# Substitutions in a minibinder against a flavodoxin-like protein

The starting design was a 66-residue, four-helix minibinder against a flavodoxin-like domain-containing protein from Dethiobacter alkaliphilus.

Target sequence: MKTLIVYGSKHGCTEKCVGILKEKMSGEAVAVNLEKEQSPDLEGFSAVVIGSPVYAGQIKKPVAAFIQSQLDALQQKRVGLFLVGGNLEQMETQMNTAFPESLRKHALATEHFGYAYDFKKLNFFERKIIQVIGKVNNNQENIETGNIEKMADAIR

Starting sequence: GPTIIEAAYEILKDYLDPDSELFKRLVKKLEKMEEEDLLNKLRKEYNKKGPPFDLVVNLIYEVLKN

Structure prediction before any mutation:
């Protein structure tokens, strides 16, 4: 079993979740951040896990483009789907918006991996907003390790 | 430094396609807001029980989407 993990990330939470997923996989796993590099050919992989943080109800553009370009090929693979962050009270709606119905129906698992808030990684404009609302001065992390384990189990 | 309105606009622009219908809709709502009104809504949304705040763009989205 060789697994490709394809994701997008601007902040490190998604990358941390992918690291945990790799630790839970028993076989070879290759992780690709589409913000930094192109995805390899899918031919060498029996499983593909696809994920993204949620930005204003949407997944990252490179991840969406990957899905569109590979949709037919993905139907021939074991597929897992995940999201990070967003509106956790609307998880099902976010999954339905994020991923095409045909892919969601094909997927062996669809999971939310949690979120992290890293105050040190805010850009100038984000810091301005946080400063004026005046409430959060510490990092927060809520990684859903159980959901990551469910993904790893489903993809095996 | 930038106003809260200007900061929100730049954050939306950093995360969303400026040609998308979503971006255009959110910016129109933002343009109709006063600085103090946006600040109060951001504070209120940030303090709600419920989904945790993970990214500032998602907080802005929650304030503007309705």

All structures and binding changes described here were computed, not measured.

Binder helices 1 and 3, joined by V56 of helix 4, gathered around a largely hydrophobic target helix bearing F125, I129, V132 and I133. Binder Y15, L55 and N58 met the target loops around H11 and Y55, while binder D14 and D17 formed salt bridges with target K10 and K61.

## Round 1: D14E+L22D+V57A

According to the prediction, D14E+L22D+V57A made the binder worse at holding the target. In helix 1, E14 traded the salt bridge with target K10 for a hydrogen bond to target N123, near the like charge of target E126. D22 hydrogen-bonded to target Q58 where leucine had rested, and A57 lost a faint contact with target Y55. Charge repulsion or lost packing could have contributed.

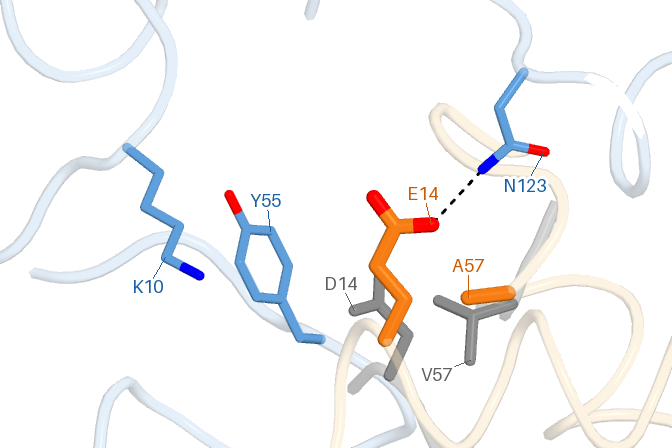
D14E and V57A with target K10, Y55 and N123, showing old side chains in gray, new ones in orange and target residues in blue. Here and below, any dashes link polar atoms that lie close in one sampled model; the text counts only contacts that most of the models share.

## Round 2: E10D+L42A+K65R

Scored against the parent sequence, E10D+L42A+K65R was predicted to bind far worse. Binder E10 had lain against target F125 and L42 against target I129, while K65 only grazed target N87 and Q90. The variant could not be placed reliably, so damage from shortening the side chains beside the hydrophobic helix remained a guess.

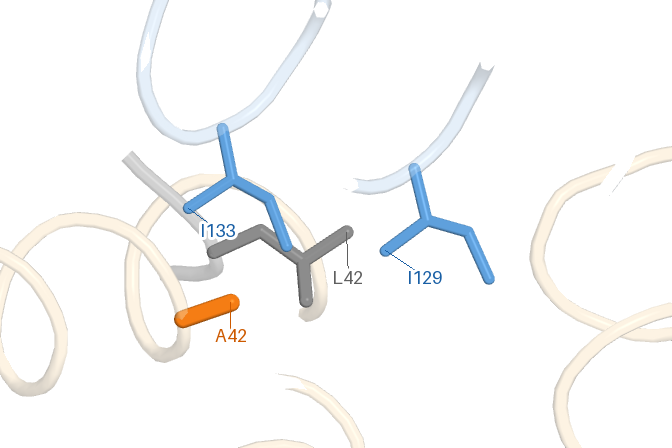
L42A with target I129 and I133.

## Round 3: L42M

Predicted binding after L42M was on par with that of the parent sequence, which was kept. Methionine, in helix 3, preserved leucine's contact with target I129 and also reached I133. A flexible hydrophobic side chain apparently served as well as a branched one.

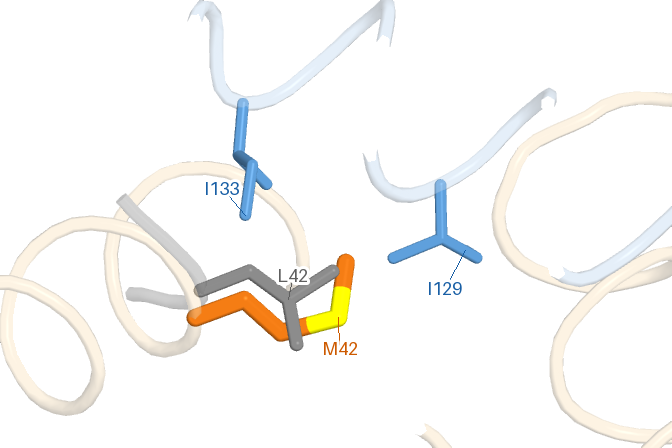
L42M with target I129 and I133.

## Round 4: I11V+L22V+D54G

Computed affinity improved with I11V+L22V+D54G, which became the parent sequence. V11 still met target F125 and E126, and V22 still met target Q58. In the loop before helix 4, G54 gave up aspartate's contacts with target G85 and Y115 and its hydrogen bond to the target G86 backbone. Removing a partly enclosed charge or freeing the loop may have helped, though no substitution was tested alone.

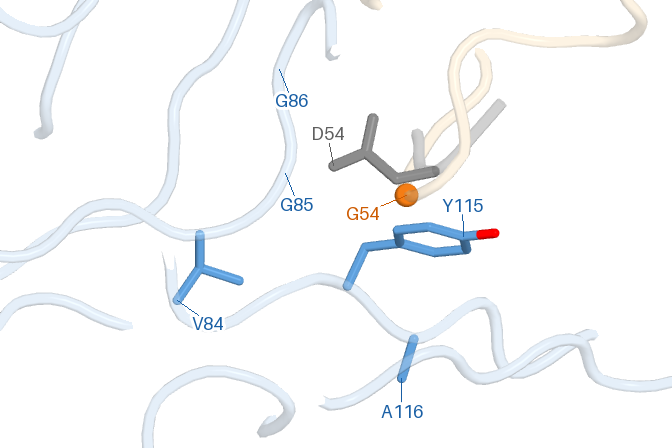
D54G with target G85, G86, Y115 and A116.

## Round 5: G1S+D14E+L55S

G1S+D14E+L55S gave a better predicted binder and was carried forward. S1 brushed target K128, and S55 exchanged leucine's packing against target H11 and Y55 for light contact with target Y55 and Y117. E14 kept the salt bridge to target K10 and, unlike the aspartate it replaced, stayed clear of target E126. Since glutamate had sat differently in round 1, its effect probably depended on its surroundings.

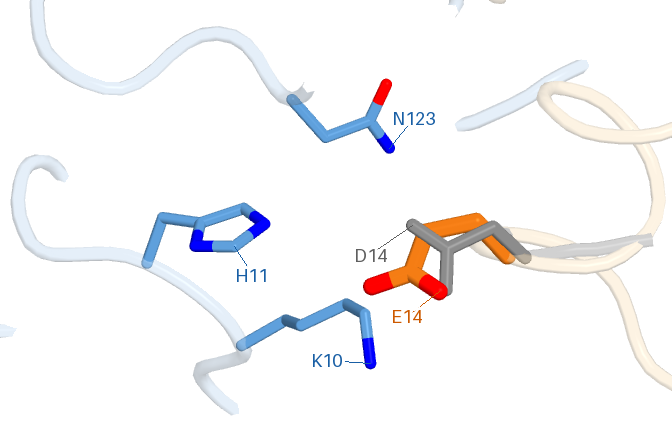
D14E with target K10, H11 and N123.

## Round 6: E10I+Y46F+N47W

The prediction was that E10I+Y46F+N47W loosened the binder's hold. I10 stayed against target F125. In helix 3, F46 kept target I133 but lost K135, and W47 replaced a hydrogen bond to target K135 with a glancing contact on I133. The added hydrophobic bulk found little new surface, perhaps too little to repay the lost polar bond.

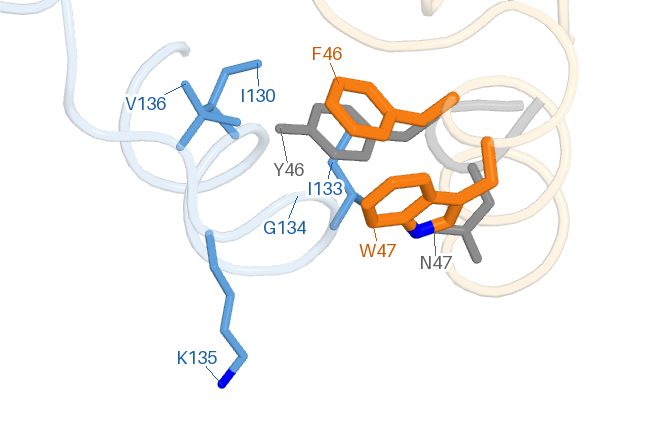
Y46F and N47W with target I133, G134 and K135.

## Round 7: L16Y+L42W+Y46F

Compared with the parent sequence, L16Y+L42W+Y46F was judged far worse in predicted binding. Y16 left target Y55 for Q58 and hydrogen-bonded to the target A56 backbone. W42 pressed more fully against target I129 and I133, while F46 lost I133. The salt bridge from binder D17 to target K61 also disappeared, suggesting that the larger rings had shifted the binder.

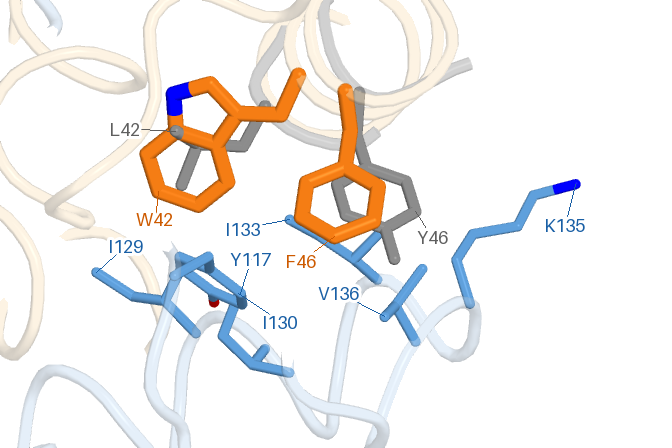
Y46F and L42W with target I129, I133 and K135.

## Round 8: V11F+R43L+P51G

Modelled binding after V11F+R43L+P51G was far below that of the parent sequence. F11 moved from target F125 toward I129, and binder E14 lost its salt bridge. L43 still touched target I133 but could not reproduce arginine's hydrogen bonds to the backbone of target V132 and I133. G51 lost proline's contact with target Y117. Each was a plausible cost.

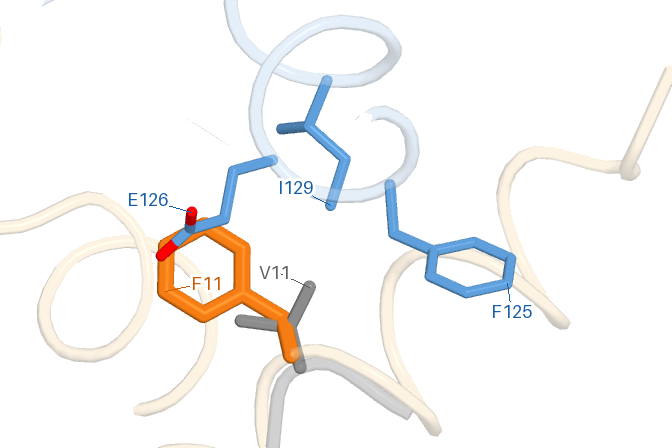
V11F with target F125, E126 and I129.

## Round 9: N58Q

Predicted affinity diminished with N58Q. Asparagine, in helix 4, had hydrogen-bonded to the backbone of target V54 and A56. Glutamine kept the A56 bond and touched target G86, but lost V54. An extra methylene probably carried the amide beyond the position that suited this loop.

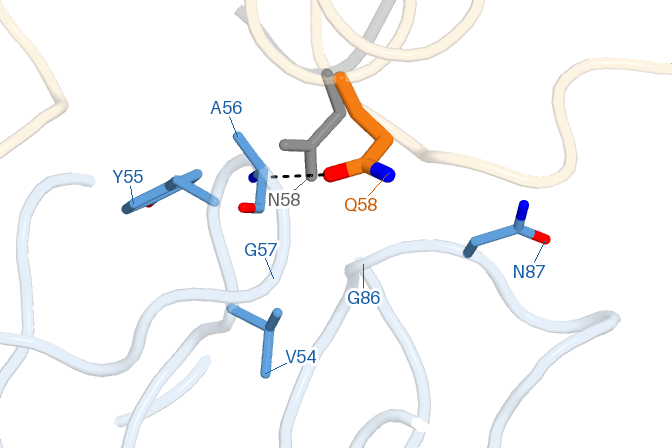
N58Q with target V54, A56 and G86.

## Round 10: S1E+Y15F+N58D

S1E+Y15F+N58D brought no change in predicted binding and was not adopted. F15 stayed against target H11, Y55 and E126 but lost the hydroxyl's hydrogen bonds to H11 and E126, and D58 lost the bond to target V54. New salt bridges, from binder E1 to target K128 and binder D19 to target K61, may have offset these losses.

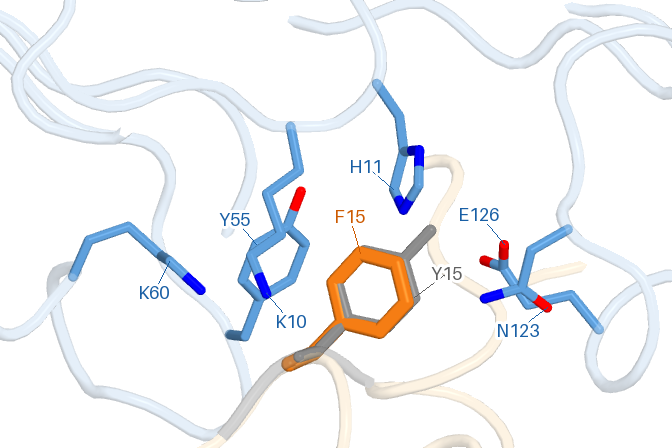
Y15F with target H11, Y55 and E126.

## Round 11: Y15F+Y46F+Y61F

According to the prediction, Y15F+Y46F+Y61F weakened the binder's grip. The rings largely kept their places, with F46 against target I133 and F61 against target A56. F15 again lacked the hydrogen bonds to target H11 and E126, this time with no new salt bridges, which could explain the difference from round 10.

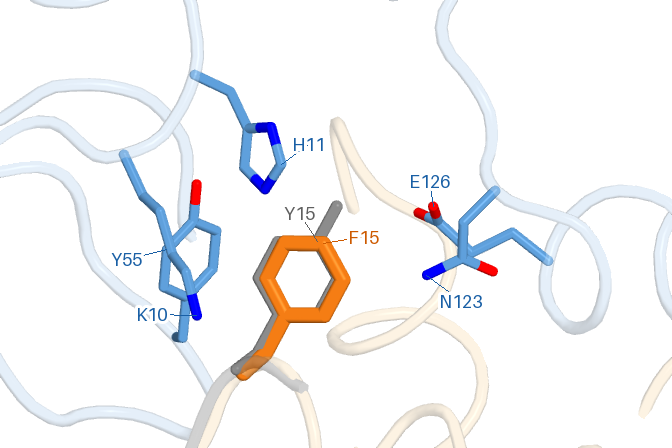
Y15F with target K10, H11, Y55 and E126.

## Round 12: I4L+Y15L+L59F

The I4L+Y15L+L59F variant was computed to bind worse than the parent sequence. L4 kept target I129 and V132 but lost K128, while F59 made fuller contact with target I133. L15 retained only target Y55, giving up K10, H11 and E126. Leucine probably lacked the reach and polar tip that this partly charged site suited.

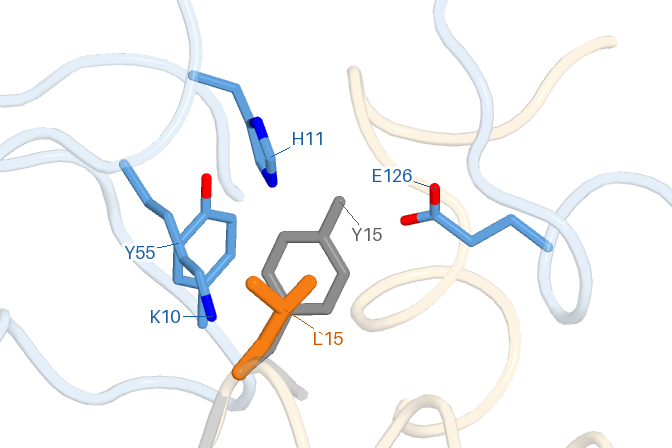
Y15L with target K10, H11, Y55 and E126.

## Round 13: V22D+R43L+Y61F

Expected binding after V22D+R43L+Y61F was far worse than that of the parent sequence. D22, in helix 2, hydrogen-bonded to target Q58 in place of valine's packing, and F61 stayed on target A56. L43 again lost the backbone hydrogen bonds at target V132 and I133. Both R43L variants had fared very poorly, suggesting that arginine usefully capped the target helix, although D22 had also appeared in a weaker predicted binder.

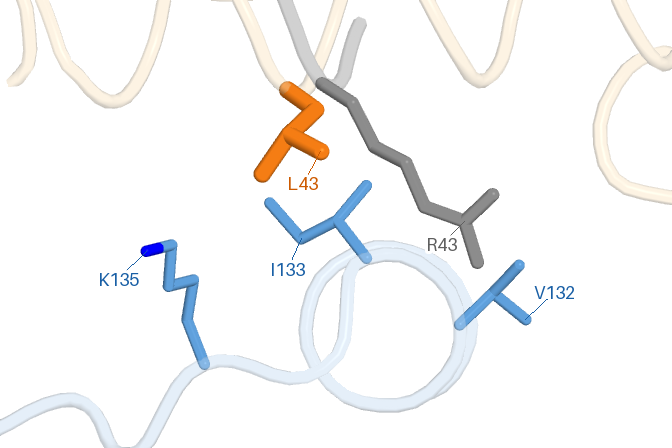
R43L with target V132, I133 and K135.

## Round 14: Y46F

Predicted affinity was retained with Y46F, and the parent sequence stayed. The ring remained against target I133 and exchanged target K135 for N137. The hydroxyl therefore seemed dispensable, which pointed to the accompanying substitutions as the likelier causes in rounds 6, 7 and 11.

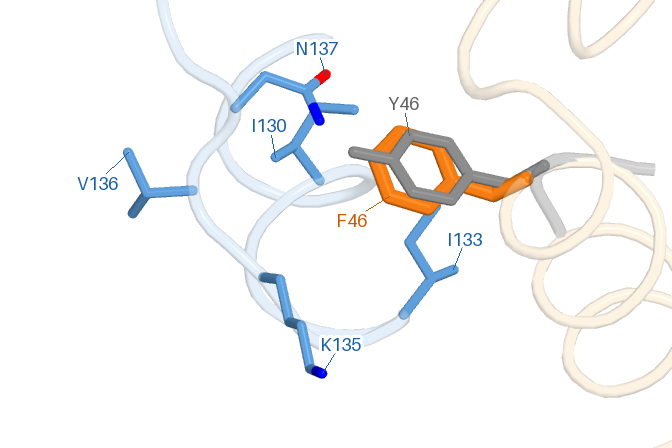
Y46F with target I133, K135 and N137.

## Round 15: K49R+V56Y+Y61L

K49R+V56Y+Y61L gave a far worse predicted binder. R49 lost lysine's faint target contacts, and L61 lay against target Y55 and A56. Valine at 56 had nestled among target L122, E126, I129 and I130, whereas tyrosine kept only I130 and reached target Y117. The ring was probably too large for this hollow, and binder N58 and D17 also lost their bonds to target V54 and K61.

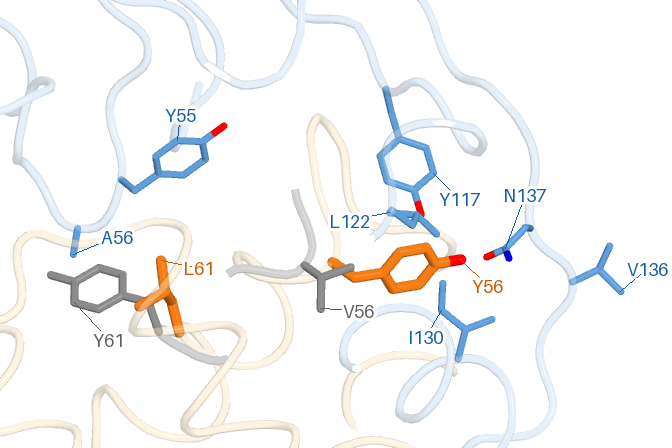
V56Y and Y61L with target Y55, A56, Y117, L122 and I130.

## Round 16: Y46F+G54E+N58D

The prediction left Y46F+G54E+N58D far worse at holding the target. F46 kept target I133, E54 lay against target Y115, and D58 again lost the bond to target V54. Y46F had been tolerated alone and N58D in round 10, so suspicion fell on returning an acid to position 54, perhaps aggravated by the second acid nearby.

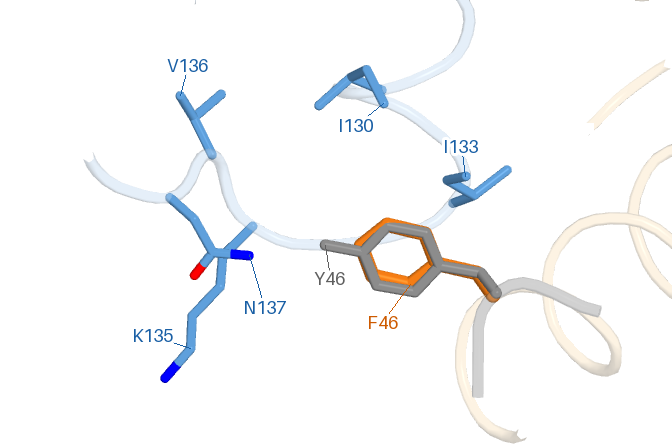
Y46F with target I130, I133 and K135.

## Round 17: F53G

Scored against the parent sequence, F53G was predicted to bind better and replaced it. Phenylalanine had rested on target G86 and L88, whereas glycine formed a backbone-to-backbone hydrogen bond with G86. Binder L42 also settled against target I133, and S55 against target Y55. Removing the ring apparently let the loop approach more closely, outweighing the lost packing.

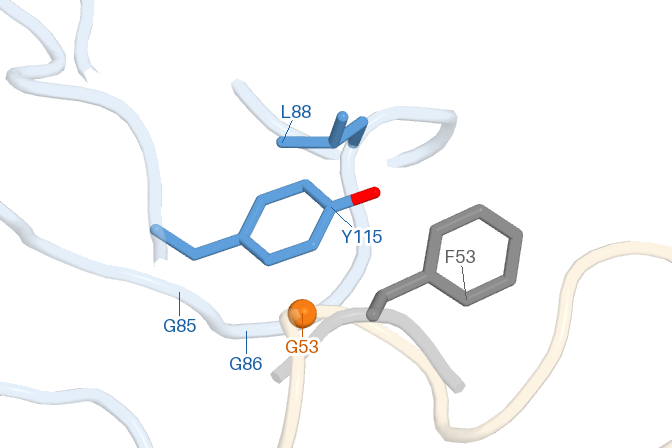
F53G with target G85, G86 and L88.

## Round 18: I4V+Y46I+N58L

Modelled binding after I4V+Y46I+N58L fell far below that of the parent sequence. V4 lost target I129, and I46 kept target I133 but left I130 and G134. L58 touched target G86 but could not hydrogen-bond to the backbone of target V54 and A56, and the bond from binder G53 also vanished. Leaving those backbone groups unpaired was a likely cost, consistent with round 9.

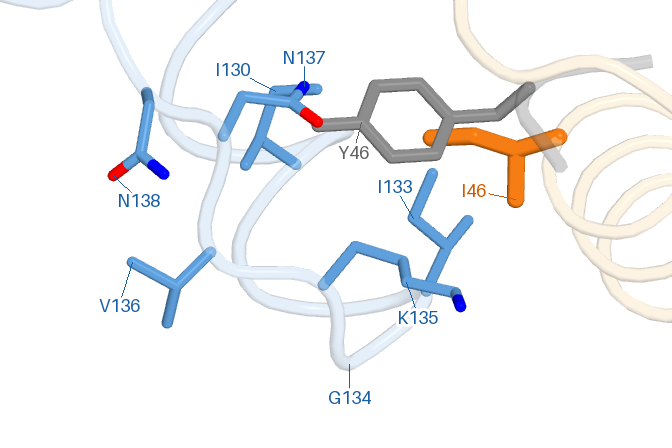
Y46I with target I130, I133, G134 and K135.

## Round 19: A7L+E14L+D17Y

Predicted affinity dropped sharply with A7L+E14L+D17Y, and no trustworthy binding arrangement emerged. Binder A7 had fitted against target F125 and I129, while E14 and D17 had paired with target K10 and K61. Crowding at position 7 and removal of the acids were plausible causes, but new contacts could not be assessed.

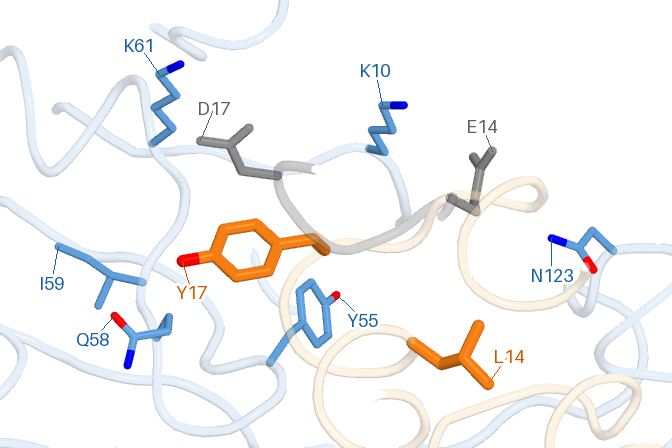
D17Y and E14L, with the variant laid onto the earlier design's pose, beside target K10 and K61.

## The resulting design

The best design came from round 17 and carried G1S+I11V+D14E+L22V+F53G+D54G+L55S. It was predicted to bind far better than the starting design, with a confidently modelled interface.

Final sequence: SPTIIEAAYEVLKEYLDPDSEVFKRLVKKLEKMEEEDLLNKLRKEYNKKGPPGGSVVNLIYEVLKN

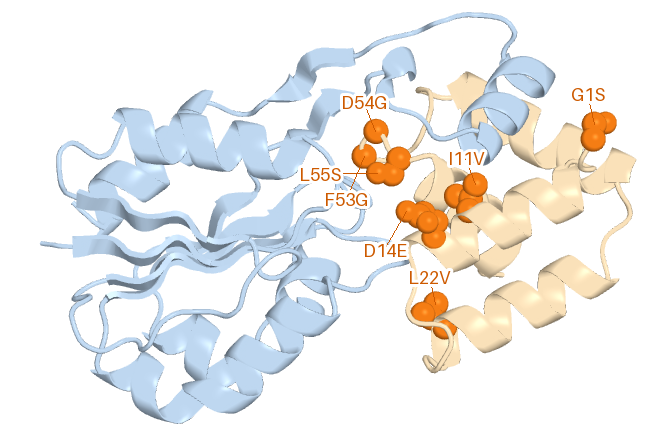
The whole final complex, with the target in pale blue, the binder in pale orange and side chains that differ from the start as orange spheres.

## What the predictions favor

The predictions favored compact hydrophobic side chains around the target helix running through F125, I129 and I133, supplied by binder I4, A7, V11, L42 and V56. Methionine also served at 42, and either tyrosine or phenylalanine at 46. Variants with large rings at 11, 42 or 56 fared much worse, although those substitutions were never isolated.

Around that patch, the models favored well-placed polar groups: binder N58 against the backbone of target V54 and A56, R43 at the end of the target helix, Y15 beside target E126, and acids at 14 and 17 facing target K10 and K61. Lengthening N58 lowered predicted affinity by itself, and leucine at 15, 43 or 58 appeared only in poorer variants.

In the binder loop from 53 to 55, the predictions favored small residues, most clearly glycine at 53, which allowed backbone pairing with target G86. On more tentative evidence, they argued against glutamate at 54 and aspartate at 22.